# Nanobody replacements against NH(3)-dependent NAD(+) synthetase

The target was NH(3)-dependent NAD(+) synthetase.

Target sequence: MKIQTKNLDQIKKEYDIDKYYKLIKQIQKWLINKVKKANASGLVLGISGGIDSATLAFIAHPVFKEKLHLFSISINDNKQNPTINNDIQQVFLKLNRKFNNINLTNAFLEFKKSAHILETFIAANLKARMRMSVLYAKAQETNSLVLGTDNLNEFYLGYFTKFGDGGCDLLPLANIKKSDIYIMAKILEVPESIIYKKPSADLWTDQNDEDELGFSYDNFESYYDNKNAVSNDVRKKIEKQHNKNIHKLVSIPKGPKI

Starting nanobody, numbered sequentially along the chain: EVQLVESGGGVVQPGGSLRLSCAASGFTSSTPRDYWYRQAAGIERELIASINFLGLTDYADSVKGRFTISRDNSENTMYLQMNSLRAEDTGLYYCVKRELDLVSPRELVPIDHWGQGTLVTVSS

Here is the predicted structure of the unmutated complex.
């Protein structure tokens, strides 16, 4: 009894939950300063049903309120997945916001037809770029900046569509590990269905990402903290992924001066 | 040791106002959400208001527009301002503070702490 009580107190001191409360407030302050510096009135954010966009909405809503403009942008060239719709609607409901959906399905099908886009992976990137285009149109209407949702893991690895979901004005989560986003999401009370999504045949499961990458996000985070904390095979795969995508992470190169 | 002490209860006429306070001590970290519950005689406890650490509030329909929850994170104190009180608001009012314990790098365990309650009586 006495030994367990002392050990529990020592264990609690090893893990500092207060750093997450501070980080959330630091992100809020950072967003306010960036919007002010840009002479903008607010923010635009797409709600995908994933944890990153949901967490960011829960961080920004208390300080921006109606000047945080939230959009669900659906492109359904197949039957609609009702589980994804429910997750998105729960984000709006929990924030006491009216559900706001823009259906681009017909526009996507016509764009694909007119541009002669046949390859499935090219069409998938078109979807991301069309969503980005809508977000920027809404940002112009509202004198706002577009929020990107990439976390550290996705950003470092270049695991996003260039000028699609990677097309944004601000990346408030880009220095934050995916594991830390899960902790913030729990603290912020993001819907549990988003936090605990199963790795199944869904479009955004961590298991599907890891199958494509050839390593886990936990392996990446260990590598990021200490390159020697993972096997040589895993390290090479991470570095290969990063190096092939460097062009996504840098400013657009400018040509020679006269 | 965590302790929650409610105060501000009392007897008031219908249409009157009361302000309840909940003073907290012994917490090692911030609490993400705090709650007010009430219990009338012979009825189960009712969640009436909550506030998170960012100031987002939620209210039961029975008190919406009449009650206001707030908190002062610097003093670990939570308040309930009750206006336009009605006879049906009579009951024992409990504050509840939810603590999250980060027991590993990636695991949070919720712990709810309850006060002993403060009595509010609205009588004509």
């Amino acid at each position: 009894m006495k030994i367990q009580t002392k050990n529990l107190d020592q264990i609690k001191k090893e893990y500092d939950i207060d750093k997450y409360y501070k980080l959330i407030k630091q992100i809020q302050k950072w967003l306010i300063n960036k919007v002010k510096k840009a002479n903008a009135s607010g923010l635009v954010l797409g709600i995908s049903g994933g944890i990153d966009s949901a967490t960011l909405a829960f961080i920004a809503h208390p300080v921006f309120k109606e000047k945080l403009h939230l959009f669900s942008i659906s492109i359904n060239d197949n039957k609609q997945n009702p589980t994804i719709n429910n997750d998105i609607q729960q984000v709006f409901l929990k924030l006491n916001r009216k559900f706001n959906n823009i259906n681009l399905t017909n526009a996507f099908l016509e764009f694909k037809k007119s541009a002669h886009i046949l390859e499935t992976f090219i069409a998938a990137n078109l979807k991301a770029r069309m969503r980005m285009s809508v977000l920027y149109a809404k940002a112009q209407e509202t004198n706002s900046l577009v929020l990107g949702t990439d976390n550290l893991n996705e950003f470092y690895l270049g695991y996003f569509t260039k000028f699609g979901d990677g097309g944004c004005d601000l990346l408030p989560l880009a220095n934050i590990k995916k594991s830390d986003i899960y902790i913030m999401a729990k603290i912020l009370e993001v819907p549990e269905s988003i936090i605990y999504k199963k790795p199944s045949a869904d479009l955004w499961t961590d298991q599907n990402d890891e199958d494509e990458l050839g390593f886990s996000y936990d392996n990446f985070e260990s590598y990021y903290d200490n390159k020697n904390a993972v096997s040589n095979d895993v390290r090479k795969k991470i570095e290969k992924q990063h190096n092939k995508n460097i062009h996504k992470l840098v400013s657009i190169p400018k040509g020679p001066k006269i | 040791e965590v302790q929650l002490v409610e105060s501000g209860g009392g007897v008031v006429q219908p249409g009157g106002s009361l302000r309840l306070s909940c003073a907290a001590s012994g917490f090692t970290s911030s609490t993400p959400r705090d709650y007010w519950y009430r219990q009338a005689a012979g009825i189960e406890r009712e969640l009436i208001a909550s506030i998170n650490f960012l100031g987002l509030t939620d209210y039961a329909d029975s008190v919406k527009g009449r009650f206001t929850i707030s908190r002062d994170n610097s003093e670990n104190t939570m308040y309930l301002q009750m206006n336009s009180l009605r006879a049906e608001d009579t009951g024992l009012y409990y504050c509840v503070k939810r603590e999250l314990d980060l027991v590993s790098p990636r695991e949070l365990v919720p712990i709810d702490h309850w006060g002993q309650g403060t009595l509010v009586t609205v009588s004509s």

All structures and outcomes here were computed rather than measured, so real binding may differ.

## 1. Arg106Thr

Here's the takeaway for Arg106Thr: predicted binding held steady. In the binder's CDR3 loop, Arg106 had rested against target Ser179 and formed salt bridges with Asp218 and Glu221. Threonine traded these for a backbone hydrogen bond to target Lys186, while binder Asp101 gained a salt bridge with target Lys12. Gains may have offset losses, and the starting design remained the incumbent.

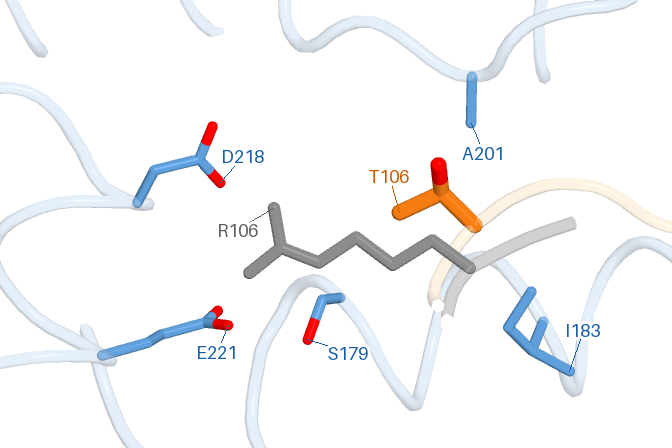
Arg106Thr near target Ser179, Asp218 and Glu221, with the old side chain gray, the new one orange and target residues blue. Dashes in these pictures mark polar contacts in a single prediction; the discussion ignores those that don't recur across predictions.

## 2. Asp101Arg

Asp101Arg likely favored complex formation, according to the prediction. Asp101 in CDR3 had touched target Lys12, whereas arginine found no stable partner, and binder Ser30 lost its backbone hydrogen bond to target Asp18. These contacts did not explain the improvement, but the mutant became the incumbent.

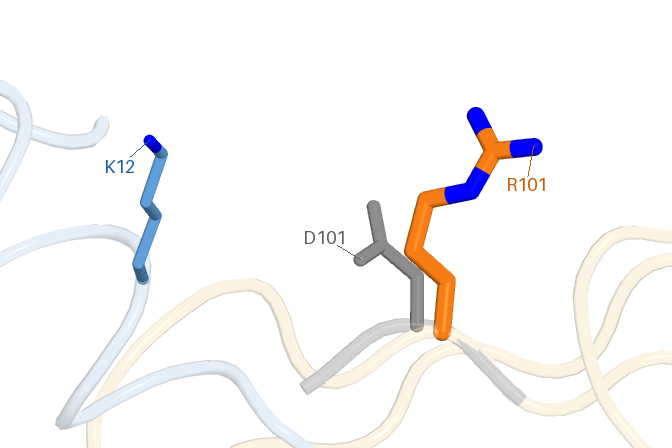
Asp101Arg beside target Lys12.

## 3. Leu108Arg

The sequence containing Leu108Arg was predicted to bind far more loosely. This CDR3 leucine had nestled against target Ile17, Ile183 and Lys186, and the mutant could not be placed reliably. A positive charge probably suited neither the greasy isoleucines nor the lysine. Leucine stayed.

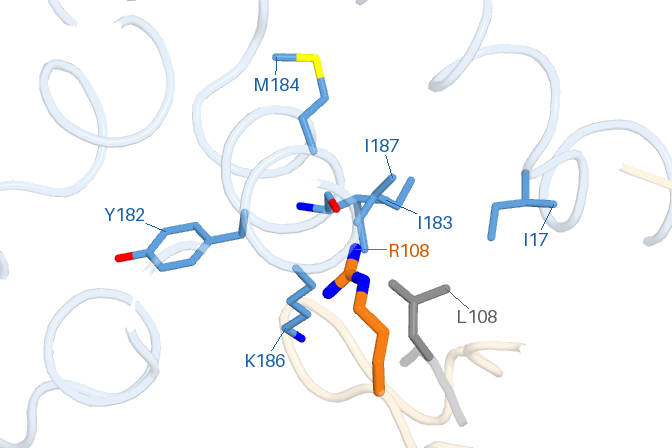
Leu108Arg overlaid on the incumbent's pose, near target Ile17, Ile183 and Lys186.

## 4. Phe53Gln

Introducing Phe53Gln into the binder sharply decreased its predicted affinity. The CDR2 ring had lain against a hydrophobic patch on the target's helices, formed by Tyr21, Ile24, Ile187 and Leu188. With glutamine, no dependable arrangement emerged, suggesting that a polar amide was a poor substitute for that broad nonpolar surface. Phenylalanine was retained.

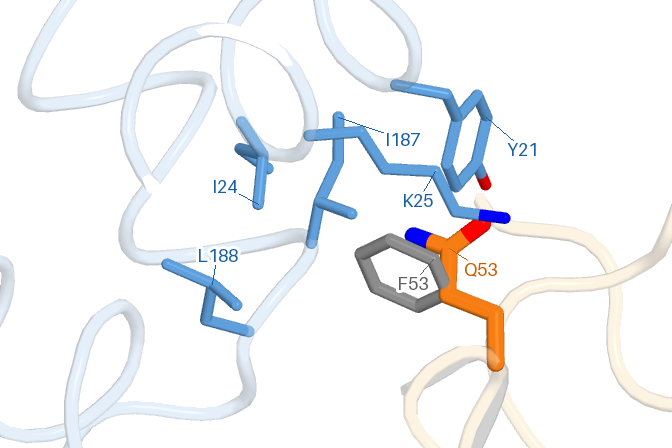
Phe53Gln overlaid on the incumbent's pose, near target Tyr21, Ile24, Ile187 and Leu188.

## 5. Val103Ile

In the computational screen, Val103Ile was predicted to leave binding essentially unchanged. Valine in CDR3 had contacted target Ile3, and isoleucine met Ile11 instead. One hydrophobic contact apparently stood in for another, and the incumbent stayed.

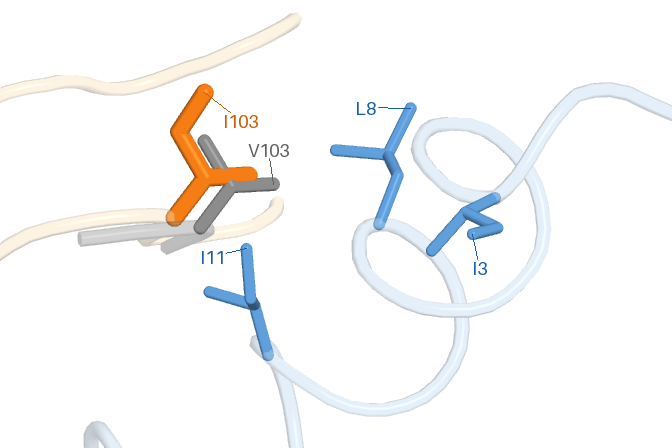
Val103Ile with target Ile3, Leu8 and Ile11.

## 6. Ser29Leu + Pro32Glu + Leu108Gln

Against the target, the Ser29Leu + Pro32Glu + Leu108Gln mutant was predicted to perform far worse than the incumbent. In CDR1, Ser29 had only grazed target Ile17 and Asp18, and Pro32 had skimmed Tyr21 and Ile187. The mutant had no trustworthy placement and was dropped. Losing binder Leu108's hydrophobic contacts was a plausible cause, given Leu108Arg, but these replacements were not tested separately.

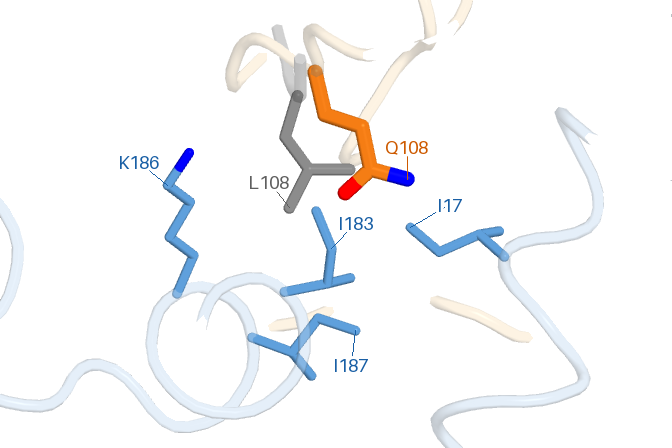
Leu108Gln overlaid on the incumbent's pose, near target Ile17, Ile183, Lys186 and Ile187.

## 7. Ser29Asn

The takeaway for Ser29Asn was that modelled binding stayed level. The larger asparagine made fuller contact with target Ile17 than serine had, but this brought no evident benefit and was not carried forward.

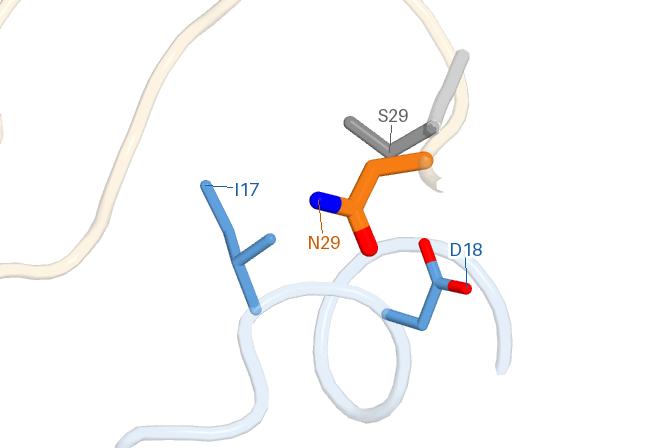
Ser29Asn beside target Ile17 and Asp18.

## 8. Thr31Val

Thr31Val was expected to leave complex formation largely unaffected. Swapping a hydroxyl for a methyl left this CDR1 residue still just brushing target Tyr21. Nearby, binder Ser30 gained hydrogen bonding to target Asp18, and binder Pro32 settled against Tyr21, yet the incumbent kept its place.

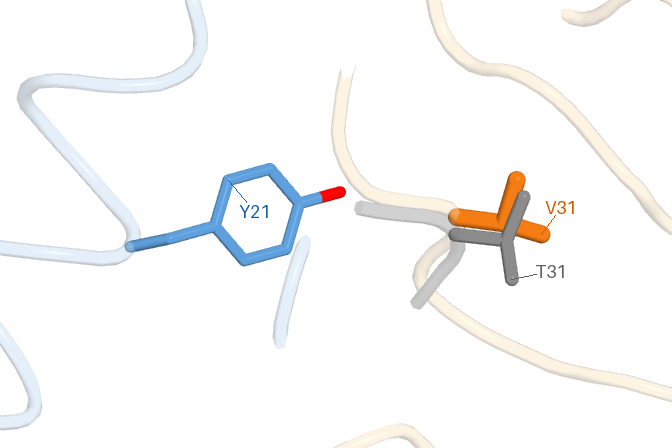
Thr31Val beside target Tyr21.

## 9. Arg33Thr

The sequence containing Arg33Thr bound much more loosely in the prediction. Arg33 in CDR1 had leaned on target Glu189 and formed a salt bridge with it. Short, neutral threonine could not supply that charge pairing, which may explain why the mutant's position became uncertain. Arginine stayed.

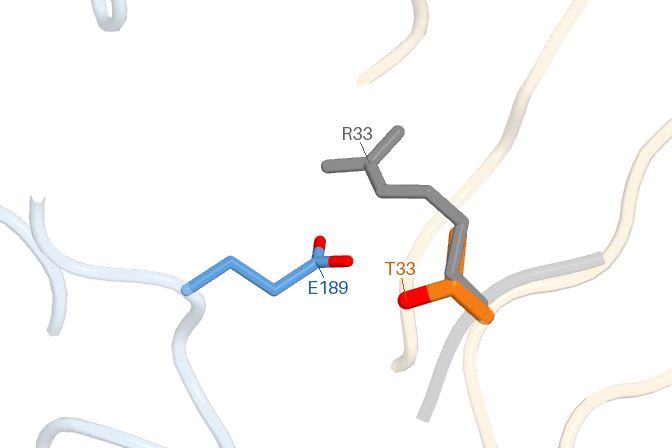
Arg33Thr overlaid on the incumbent's pose, beside target Glu189.

## 10. Ser30Lys + Thr31Ile + Ser104Phe

Introducing Ser30Lys + Thr31Ile + Ser104Phe increased the binder's computed affinity. Lys30 lay against target Tyr21, replacing serine's backbone hydrogen bond. Ile31 reached target Ile17, Tyr21 and Ile187, where threonine had only grazed the tyrosine. In CDR3, Ser104 had scarcely met target Ile3 and Tyr15, whereas Phe104 pressed against Lys13 and Tyr15 and formed a backbone-to-backbone hydrogen bond with Lys13.

The binder also shifted. Its Arg33 gained a hydrogen bond to the backbone of target Lys186, its Asn52 gained one to Glu189, and its Leu54 moved from target Ile24 to Leu188. Binder Leu56 and Leu100 lost contact with target Pro62 and Ile187, respectively. Greater nonpolar coverage may have helped, though no single replacement could be credited. All three entered the incumbent.

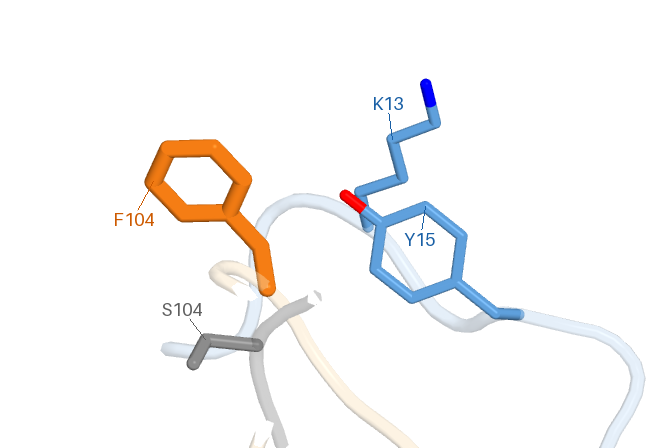
Ser104Phe with target Lys13 and Tyr15.

## 11. Val103Ala

In the screen, Val103Ala was predicted to weaken binding. The incumbent's valine now rested on target Ile11, while alanine made only glancing contact with Glu14. Together with the earlier tolerance for isoleucine, this suggested that the position needed enough bulk to reach a hydrophobic partner. Valine was kept.

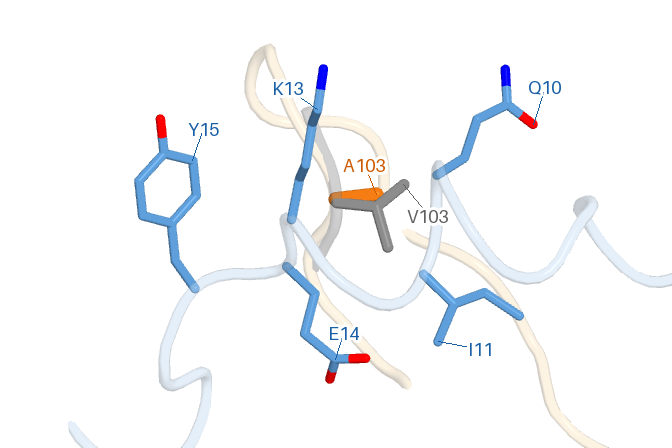
Val103Ala near target Ile11, Glu14 and Tyr15.

## 12. Phe53Met + Arg98Ile + Leu100Trp

The Phe53Met + Arg98Ile + Leu100Trp mutant fared far worse than the incumbent in the predictions. Binder Phe53 had contacted target Tyr21, Ile187 and Leu188. In CDR3, Arg98 had lacked a consistent target partner, and Leu100 had only brushed target Ile17. No reliable complex emerged, and the mutant was discarded. Losing the phenyl ring, crowding by tryptophan or altered loop shape could each have contributed.

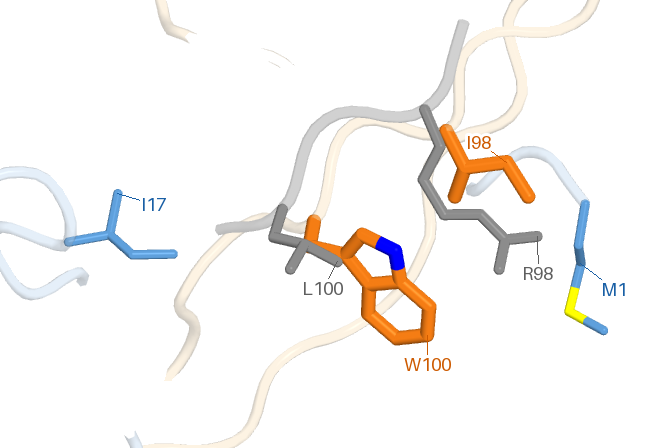
Leu100Trp and Arg98Ile overlaid on the incumbent's pose, near target Met1 and Ile17.

## 13. Leu108Val

For Leu108Val, the takeaway was little change in predicted binding. Leucine had been touching target Lys186 and Ile187. Valine kept only Lys186, but binder Leu100 picked up Ile187, perhaps compensating. A smaller hydrophobic residue thus seemed acceptable where arginine had not been, although the incumbent kept leucine.

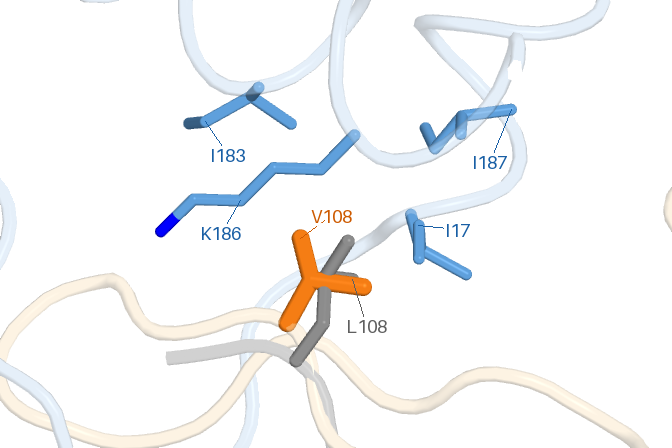
Leu108Val with target Ile17, Ile183, Lys186 and Ile187.

## 14. Pro32Thr

Pro32Thr likely favored complex formation, as modelled. Neither residue made lasting contact with the target. Binder Lys30 gained packing and a backbone hydrogen bond with target Asp18. Meanwhile, binder Arg33 lost its hydrogen bond to target Lys186 and its packing against Glu189, keeping the salt bridge, and binder Phe53 lost target Leu188. Removing proline's backbone constraint may have let CDR1 settle differently. The replacement was kept.

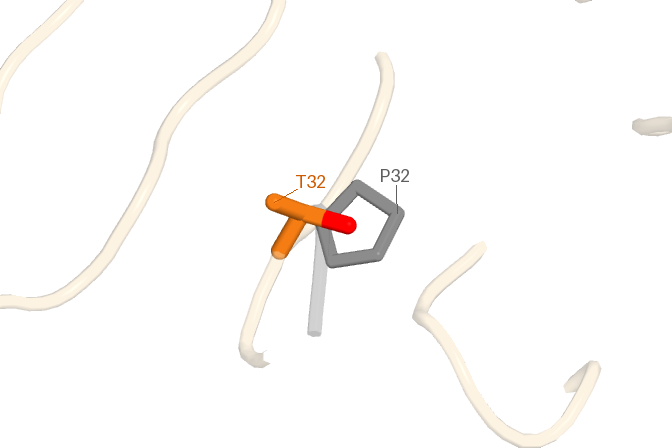
Pro32Thr, with no target residue close enough to draw.

## The resulting design

The best design carried Ser30Lys + Thr31Ile + Pro32Thr + Asp101Arg + Ser104Phe. It was predicted to bind far better than the start, with a confidently modelled interface.

Final sequence: EVQLVESGGGVVQPGGSLRLSCAASGFTSKITRDYWYRQAAGIERELIASINFLGLTDYADSVKGRFTISRDNSENTMYLQMNSLRAEDTGLYYCVKRELRLVFPRELVPIDHWGQGTLVTVSS

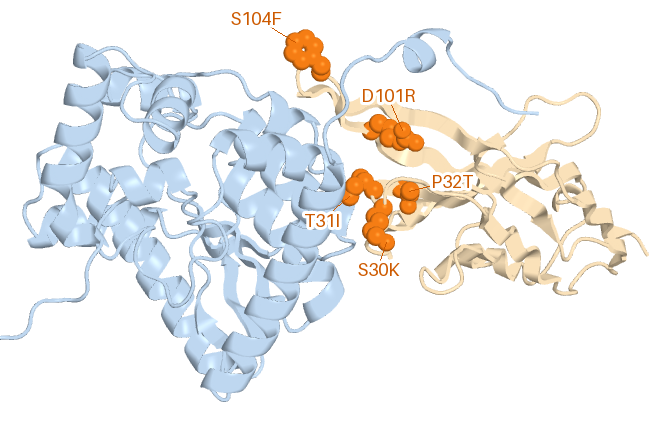
The whole final complex, with the target pale blue, the binder pale orange and side chains that differ from the start as orange spheres.

## What this target wanted

The predictions favored hydrophobic coverage of target Ile17, Tyr21 and Ile187. On the binder, that meant phenylalanine at 53 and leucine or valine at 108, joined by Ile31, which arrived as part of a group. Beside this patch, they favored binder Arg33 pairing with target Glu189.

Along the target loop around Lys13 and Tyr15, binder Leu102 and Phe104 combined packing with backbone hydrogen bonds, and position 103 suited a branched nonpolar side chain. Binder Arg101 ultimately formed a salt bridge with target Glu14, although that contact was absent when it was introduced. In CDR1, threonine was preferred to proline at 32, probably indirectly.

The predictions argued against making binder positions 53 or 108 polar or charged, removing the long positive side chain at 33, or shrinking 103 to alanine.